# Building a binder against the helix-and-strand face of an HMA domain

## The surface being covered

The target is an HMA (heavy-metal-associated) domain-containing protein from Amygdaloideae, and the sequence here may be one domain of it. The binder covers a face made of three pieces: a helix carrying R17, L21, K22 and E26, an exposed strand edge from S31 to D36, and a later helix carrying M87, K90, L91 and L94. It is mostly greasy, with charged residues scattered around it.

Target: MQQKIVIKVQLTSENCRTKALKIAAEAKGVSNVCIDVEKAEVEVIGVGVDAVSLAKSLEKQLGFASIVSVGEVKKTRGARASHSNSMDIKLYSLSTL

The starting binder is an 81-residue minibinder. Its first strand pairs with the target's strand edge, its helices 1 and 2 lean on the later target helix, and its helix 3 lies along the first one.

Starting binder: QLSFNFDLNISKEDAKILRSYVKEALENDVEKYAKQINEAILSLFGFKEGIFPKDGDYSSEDIRVVLETILKKAEKIIESQ

In silico complex, binder last:
């Protein structure tokens, strides 16, 4: 079950943005992080994410954090693009840089 | 707005390759390779959205945080039973 958690934070500098990114990305279960500096919001998507612990960690490092919403995210179509075959071709391209 | 996708739904074999890429990028020049890494990751792992914003205001520190996170997640996949 995927969750979407939105947390209002205080983002006063680029360093605060990077701290917020690190805290959210390192939280257990998080698969996506979106930071909106204009709204001062950190949004995470994941499975089994502890919204309260994440908000407390953000508050400790940024000075302010408040949970705006916690909701379930419906799965879209589960199809993924091709994986392994494209990788061999792209690895050759990357290695010649 | 900065949006990062860390959903590594990949095989152990692909995770080992990703680990090697990310380690090399971290050891060399993350800023120089950011766009190329983003394109390679999109192509290699079938993500519809890039890990890094196309023209966003991300710093080399942001890139480093993202790559270190991907490395940790890839290593967990490699170590899983």
């Amino acid at each position: 079950m995927q969750q979407k958690i939105v947390i209002k934070v205080q983002l006063t500098s680029e360093n605060c943005r990077t701290k917020a990114l690190k805290i959210a990305a390192e939280a257990k279960g998080v698969s996506n992080v979106c930071i909106d500096v204009e709204k001062a919001e950190v949004e995470v998507i994941g499975v089994g994410v502890d919204a309260v612990s994440l908000a407390k960690s953000l508050e400790k490092q940024l000075g302010f954090a408040s949970i705006v919403s916690v909701g379930e995210v419906k799965k879209t179509r589960g199809a993924r693009a091709s994986h392994s075959n494209s990788m061999d071709i792209k690895l050759y391209s990357l290695s010649t840089l | 707005q900065l949006s990062f996708n860390f959903d590594l739904n990949i095989s152990k074999e692909d995770a080992k390759i990703l680990r090697s890429y990310v380690k090399e990028a971290l050891e060399n020049d993350v800023e120089k390779y950011a766009k190329q890494i983003n394109e390679a990751i999109l192509s290699l792992f079938g993500f519809k959205e890039g890990i890094f914003p196309k023209d966003g205001d991300y710093s080399s520190e942001d890139i480093r945080v993202v790559l270190e996170t991907i490395l940790k997640k890839a290593e967990k996949i490699i170590e899983s039973q």

Everything below, structures and outcomes alike, is computed by a structure prediction model; nothing has been tested at the bench.

## Strand 1 and helix 2

The first design is L2D/Y58D, with one substitution in binder strand 1 and one in a loop. According to the prediction, L2D/Y58D makes the binder worse at holding the target, so the reference stays. In the reference, binder L2 rests against target R17 and pairs backbone to backbone with I35, while Y58 only grazes R17. The model finds no reliable placement for the variant, so its new contacts can't be read. Swapping a greasy leucine for a charged side chain may be part of the problem, but the two substitutions aren't separated.

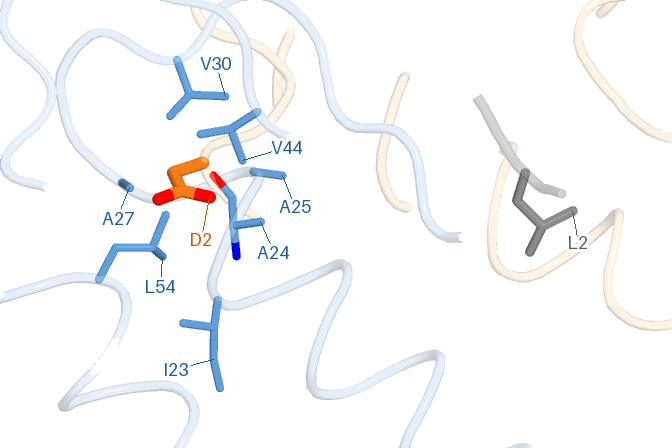
Close-up of L2D laid onto the earlier design's pose, with the old side chain gray, the new one orange, and target residues including A25, V30 and V44 blue. Only one of the repeated predictions is pictured each time, with dashes for its possible hydrogen bonds; the text goes by what most predictions agree on, which may be fewer bonds.

Next is L44F, in binder helix 2. Binding-wise, the L44F variant is predicted to be unchanged, and the reference stays. L44 sits against target M87 and K90; F44 sits against M87 and L91. Both side chains are nonpolar, which probably explains why the swap costs nothing.

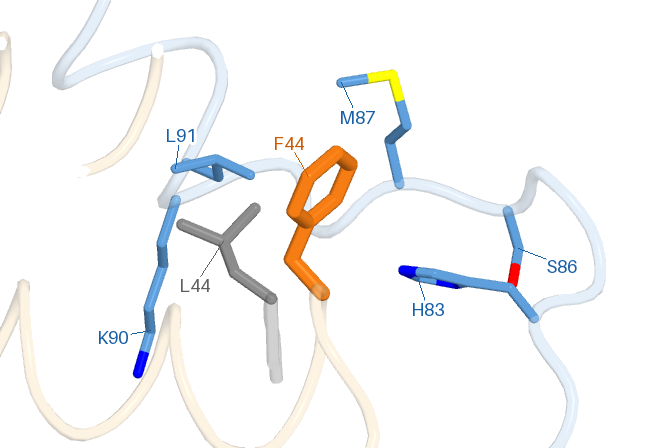
Close-up of L44F, with target residues including M87, K90 and L91.

Q36I is also in helix 2. Once Q36I is introduced, the binder becomes neither a tighter nor a weaker binder in the prediction, so it isn't carried forward. Q36 lies against target L97, whereas I36 moves to L94. Binder K73 also loses its hydrogen bond to the backbone of V30. A nonpolar side chain beside a leucine is a reasonable match, which may offset that loss.

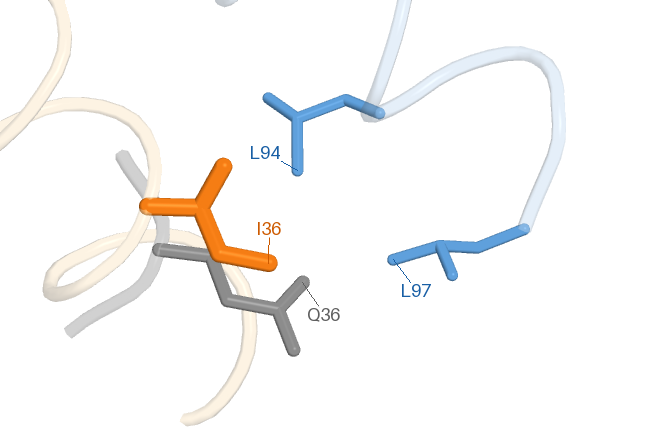
Close-up of Q36I, with target residues L94 and L97.

## Helix 1, helix 3 and the strand edge

Y21G/K73R changes helix 1 and helix 3 together. With Y21G/K73R, the binder is predicted to hold the target more firmly, and this design becomes the new reference. Y21 had covered target L91 and L94; G21 just brushes L94 and S95. On helix 3, K73 reached the backbone of V30, while R73 hydrogen-bonds to the backbone of both A25 and V30. The binder also shifts on the target. Arginine has more hydrogen-bonding groups than lysine, which may help, but the pair doesn't show which substitution matters.

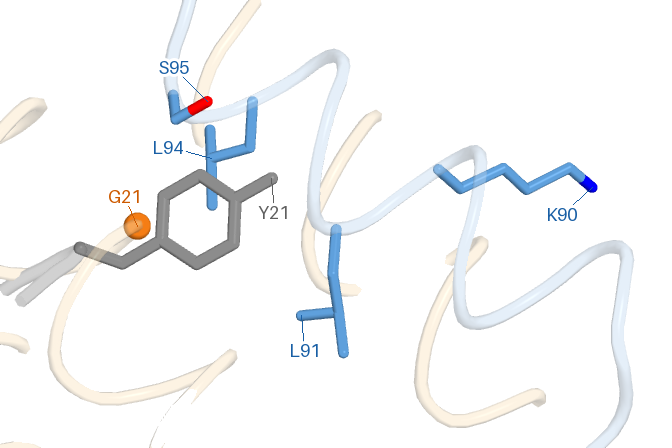
Close-up of Y21G, with target residues K90, L91, L94 and S95.

L2K/A25M/Q36R touches strand 1, helix 1 and helix 2. Predicted binding with L2K/A25M/Q36R worsens by a wide margin, and the reference stays. Binder L2 makes the same contacts as before, with R17 and I35, while binder A25 and Q36 have only marginal contact with target L97. The variant's pose is too uncertain to interpret. As with L2D, a charge replaces a greasy side chain at position 2, and that could be a shared weakness, though again it has company.

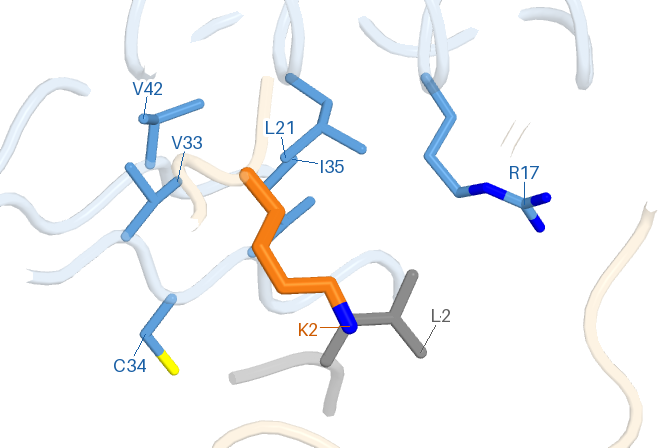
Close-up of L2K laid onto the earlier design's pose, with target residues including R17, L21, C34 and I35.

S3Q/L44D pairs a strand 1 substitution with one in helix 2. In the prediction, S3Q/L44D leaves the binder an equally good binder, so the reference doesn't move. Q3 keeps the contact S3 had with target C34. L44 had been touching M87 and L91, while D44 lies against K90. The pose shifts, and binder Q36 now settles against L97. An acid beside a lysine is a favorable charge match, which may make up for the lost greasy contact.

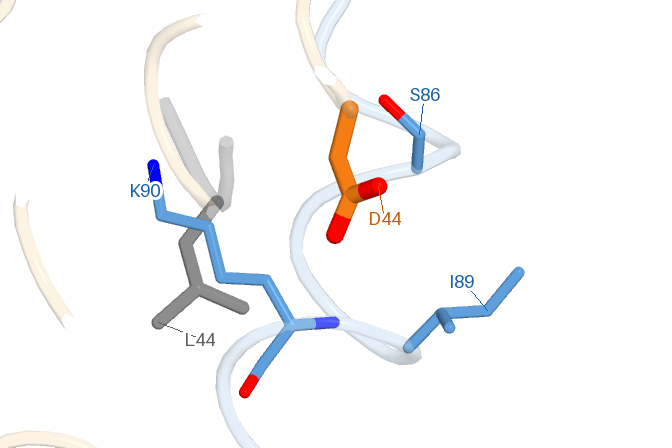
Close-up of L44D, with the old binder laid onto the new pose and target residues S86, I89 and K90.

G56E sits in a binder loop. According to the prediction, G56E makes the binder no better or worse at holding the target, and the reference stays. Neither G56 nor E56 has a lasting contact with the target, so a neutral result is unsurprising. The one difference is that binder Q36 picks up contact with target L97.

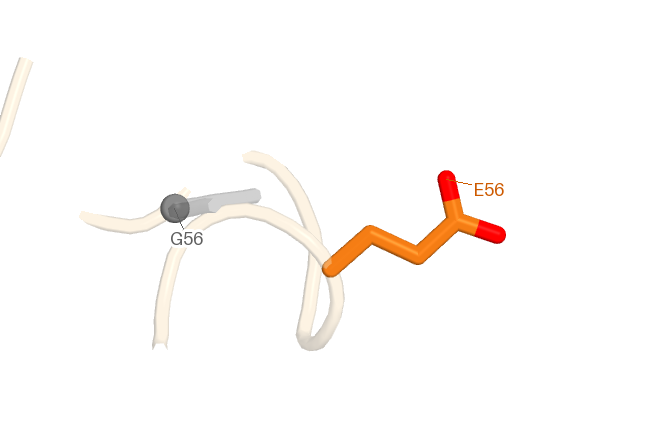
Close-up of G56E, with the old binder laid onto the new pose and no target residue close enough to be drawn.

F4M/N5H swaps two neighbors in strand 1. Binding-wise, the F4M/N5H variant is predicted to be impaired, and it is dropped. M4 keeps both the contact with target L21 and the backbone pairing with V33. H5 stays against N32 and adds a hydrogen bond to it. Elsewhere, binder T69 loses its contact with target A25, and D62 is no longer close to E14, a like charge. Methionine lacks phenylalanine's aromatic ring, which may make it a poorer filler here, but the effect of N5H can't be separated out.

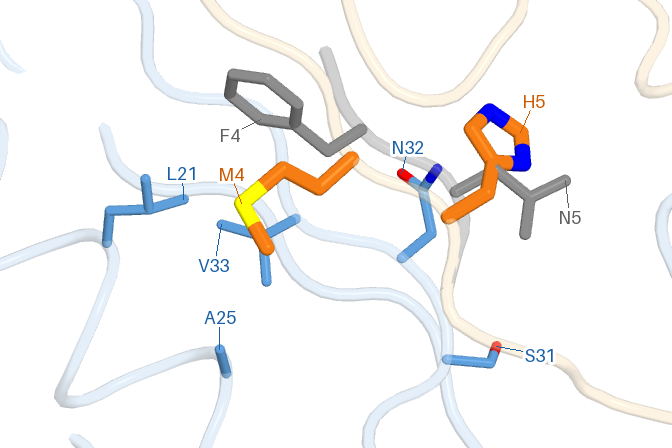
Close-up of F4M and N5H, with target residues L21, A25, S31, N32 and V33.

## Around the later target helix

L44F returns, now on the updated reference. Once L44F is introduced, the binder again becomes neither tighter nor weaker by prediction, and the reference stays. L44 touches target M87 and L91 here, and F44 keeps only M87. With leucine, phenylalanine and aspartate all giving level predictions, position 44 looks tolerant.

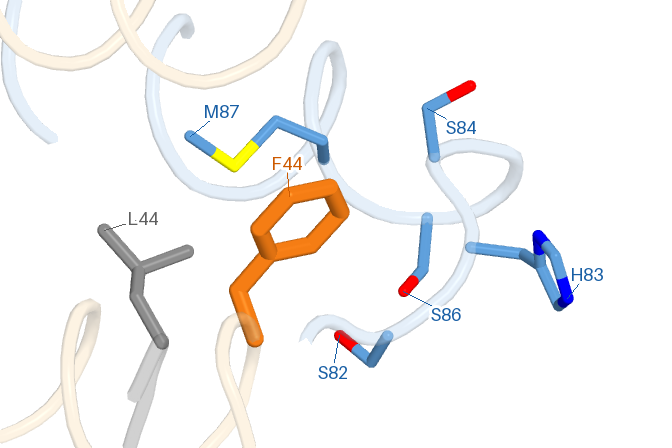
Close-up of L44F, with the old binder laid onto the new pose and target residues including H83, S84 and M87.

S3H is a lone substitution in strand 1. With S3H, the binder is predicted to hold the target just as firmly, so the reference stays. H3 rests against target C34, as S3 did, and binder D14 gains contact with M87. The unchanged local contact fits the flat result.

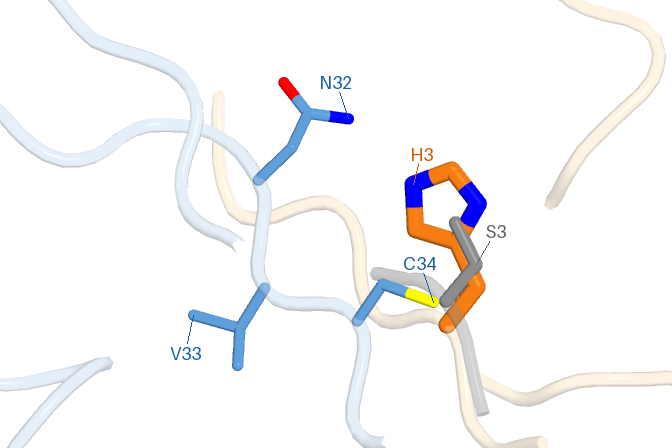
Close-up of S3H, with target residues N32, V33 and C34.

G21F/E39S puts an aromatic back into helix 1 and alters helix 2. Predicted binding with G21F/E39S holds level, and the reference stays. G21 makes only slight contact with target L94 and S95, while F21 covers L94 and L97; position 39 has no steady contact either way. The pose shifts: binder D7 and I10 gain contacts with A79 and A81, D14 forms a salt bridge with K90, and L44 loses M87. The extra greasy contact at position 21 may simply be balanced by changes elsewhere.

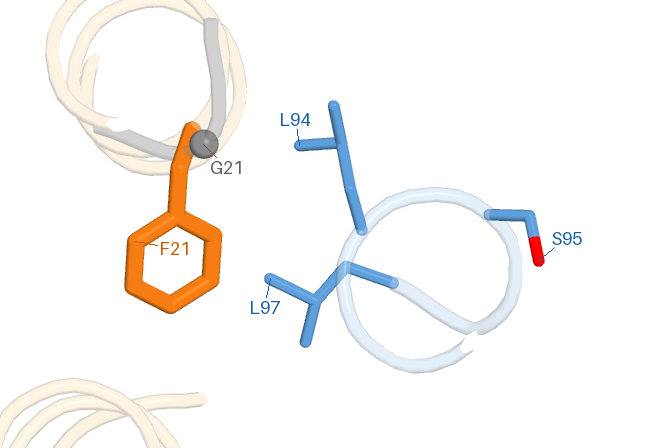
Close-up of G21F, with target residues L94, S95 and L97.

## Helix 3 and the loops

N5D/T69S/R73Q spans strand 1 and helix 3. In the prediction, N5D/T69S/R73Q leaves the binder a much weaker binder, and the reference stays. In the reference, N5 sits by target N32, T69 by A25, and R73 hydrogen-bonds to the backbone of A25 and V30. No trustworthy pose emerges for the variant. Glutamine is shorter than arginine and uncharged, so it may not replace that reach, but three substitutions share the blame.

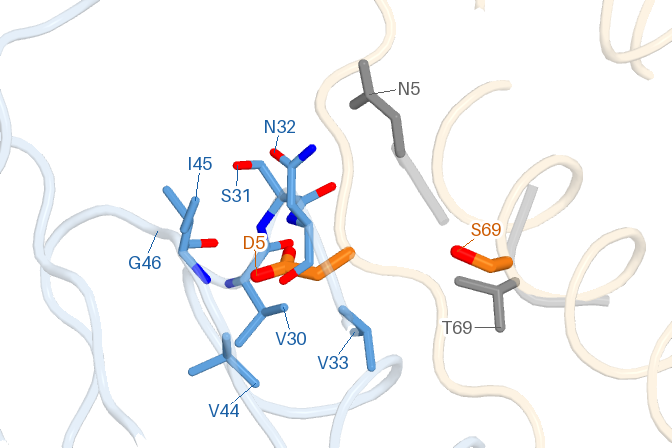
Close-up of N5D and T69S laid onto the earlier design's pose, with target residues including V30, N32 and V33.

N9V/K72R changes a loop and helix 3. According to the prediction, N9V/K72R makes the binder no better or worse at holding the target, so it isn't kept. N9 has only passing contact with target A79 and R80; V9 leans on G78 and A79 and pairs with A79 through the backbone, as does binder D7. Meanwhile K72 gives up its salt bridge with E26, and R72 merely skims A25 and E26. The loop gains may offset the lost charge pair.

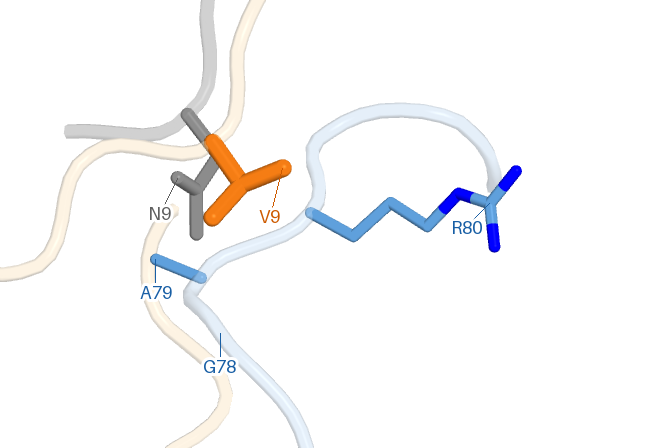
Close-up of N9V, with target residues G78, A79 and R80.

A40N/D62T/R73Q combines one helix 2 substitution with two in helix 3. Binding-wise, the A40N/D62T/R73Q variant is predicted to be badly impaired, and the reference stays. A40 lightly touches target L94. D62 has a salt bridge with R17 and a hydrogen bond to T18, despite lying near the acidic E14. R73 holds the backbone of A25 and V30. The model can't place this variant with confidence. Threonine has no charge to offer R17, a likely cost, but the design doesn't isolate it.

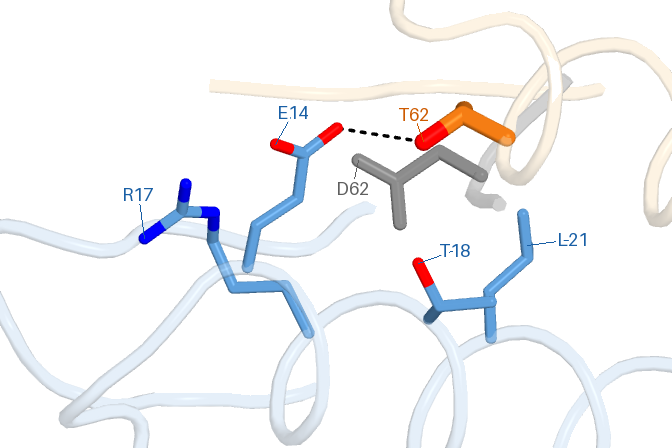
Close-up of D62T, with target residues E14, R17, T18 and L21.

## The strand's starting end and the nearby helices

Q1P/S3H/Y58P changes the binder's first residue, strand 1 and a loop. Once Q1P/S3H/Y58P is introduced, the binder becomes a tighter binder by prediction, and this is the new reference. Q1 barely meets target I35 and D36, while P1 rests on D36. H3 stays on C34. P58 gives up the faint contact Y58 had with R17, and binder D57 loses its backbone hydrogen bond to R17. Since S3H alone was neutral, the gain more likely comes from Q1P, Y58P or the combination.

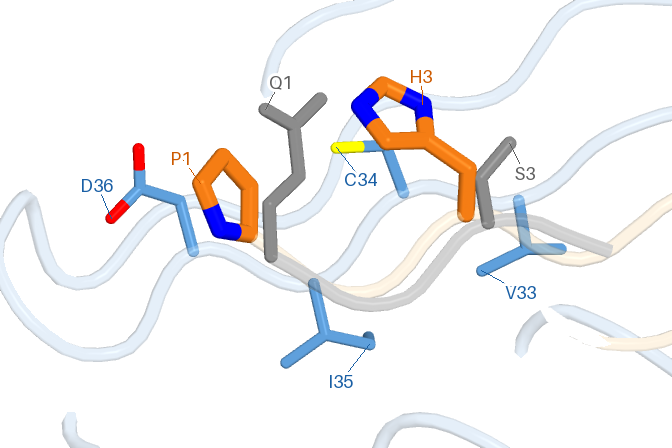
Close-up of Q1P and S3H, with target residues V33, C34, I35 and D36.

T69L is a single substitution in helix 3. With T69L, the binder is predicted to hold the target less firmly, and the reference stays. Both T69 and L69 lie against target A25, and binder I37 gains contact with L94. The listed contacts don't show a loss, but leucine's extra bulk may fit poorly at this spot.

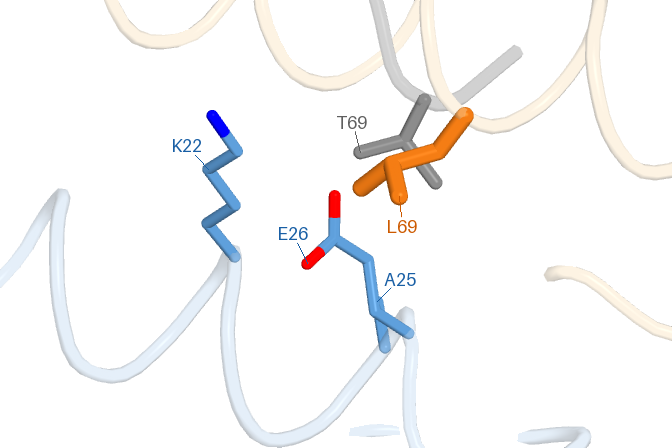
Close-up of T69L, with target residues K22, A25 and E26.

P1D/D14N changes the first residue and helix 1. Predicted binding with P1D/D14N worsens severely, and it is discarded. D1 still touches target D36, but now as an acid facing an acid, which is plausibly unfavorable. N14 skims S84 and M87 as D14 did, plus D88, and gives up a negative charge. The two effects can't be told apart.

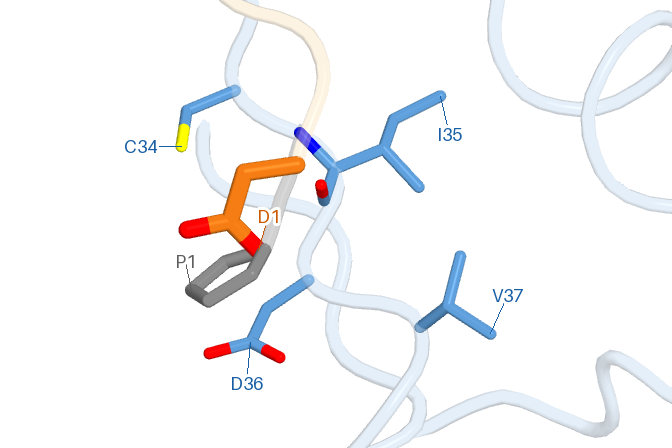
Close-up of P1D, with target residues C34, I35, D36 and V37.

F47M is in a binder loop. In the prediction, F47M leaves the binder a far stronger binder, and it becomes the reference. Neither F47 nor M47 has a steady contact with the target. Nearby, the backbone of binder L44 gains a hydrogen bond to K90, and F45 now lies against L94, while L2 lets go of R17. These changes hint at a better-seated helix 2, but they don't fully explain so large an effect.

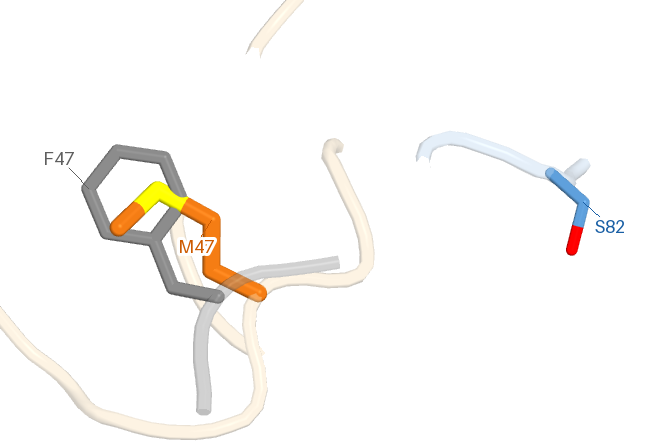
Close-up of F47M, with target residue S82.

## The complete interface

The F47M design is the overall best, and it is predicted to bind far more strongly than the starting binder. It carries Q1P, S3H, Y21G, F47M, Y58P and K73R.

Final binder: PLHFNFDLNISKEDAKILRSGVKEALENDVEKYAKQINEAILSLFGMKEGIFPKDGDPSSEDIRVVLETILKRAEKIIESQ

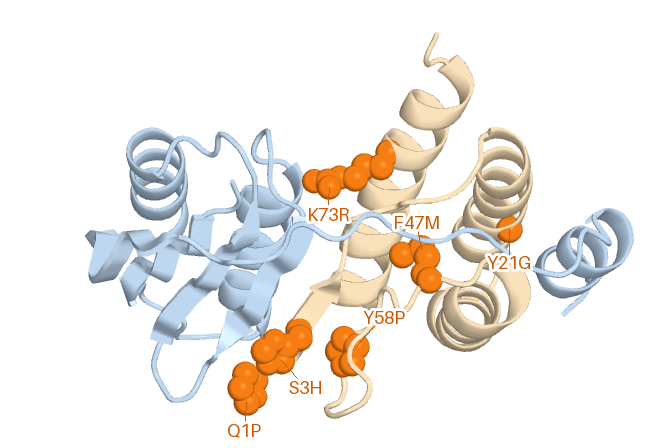
The whole final complex, with the target pale blue, the binder pale orange, and the side chains that differ from the start shown as orange spheres.

## What this target wants from a binder

Along the target's strand edge, the predictions favor a backbone-paired strand with leucine at binder position 2 and phenylalanine at position 4. Both charged replacements at position 2 did worse, though always alongside other substitutions, and F4M was tested only with N5H. Position 3 is forgiving: serine, glutamine and histidine all touch C34. At position 1, proline suits the spot by D36 better than aspartate seems to, with the same caveat about company.

Along the first target helix, the predictions favor an acid at position 62 to meet R17, a compact threonine at position 69 beside A25, and a long basic side chain at position 73 to reach the backbone of A25 and V30. T69L is the clearest warning, since it was tested alone. Both designs with R73Q fell sharply, but neither isolates it.

Against the later helix, the predictions favor greasy side chains such as I17 and F45 near M87, L91 and L94, with D14 available to pair with K90. Position 44 accepts leucine, phenylalanine or aspartate, and position 21 accepts glycine or phenylalanine, so extra contact there isn't automatically a gain.

The last lesson is that a residue needn't touch the target to matter: F47M, on its own, brought a large predicted gain from outside the interface.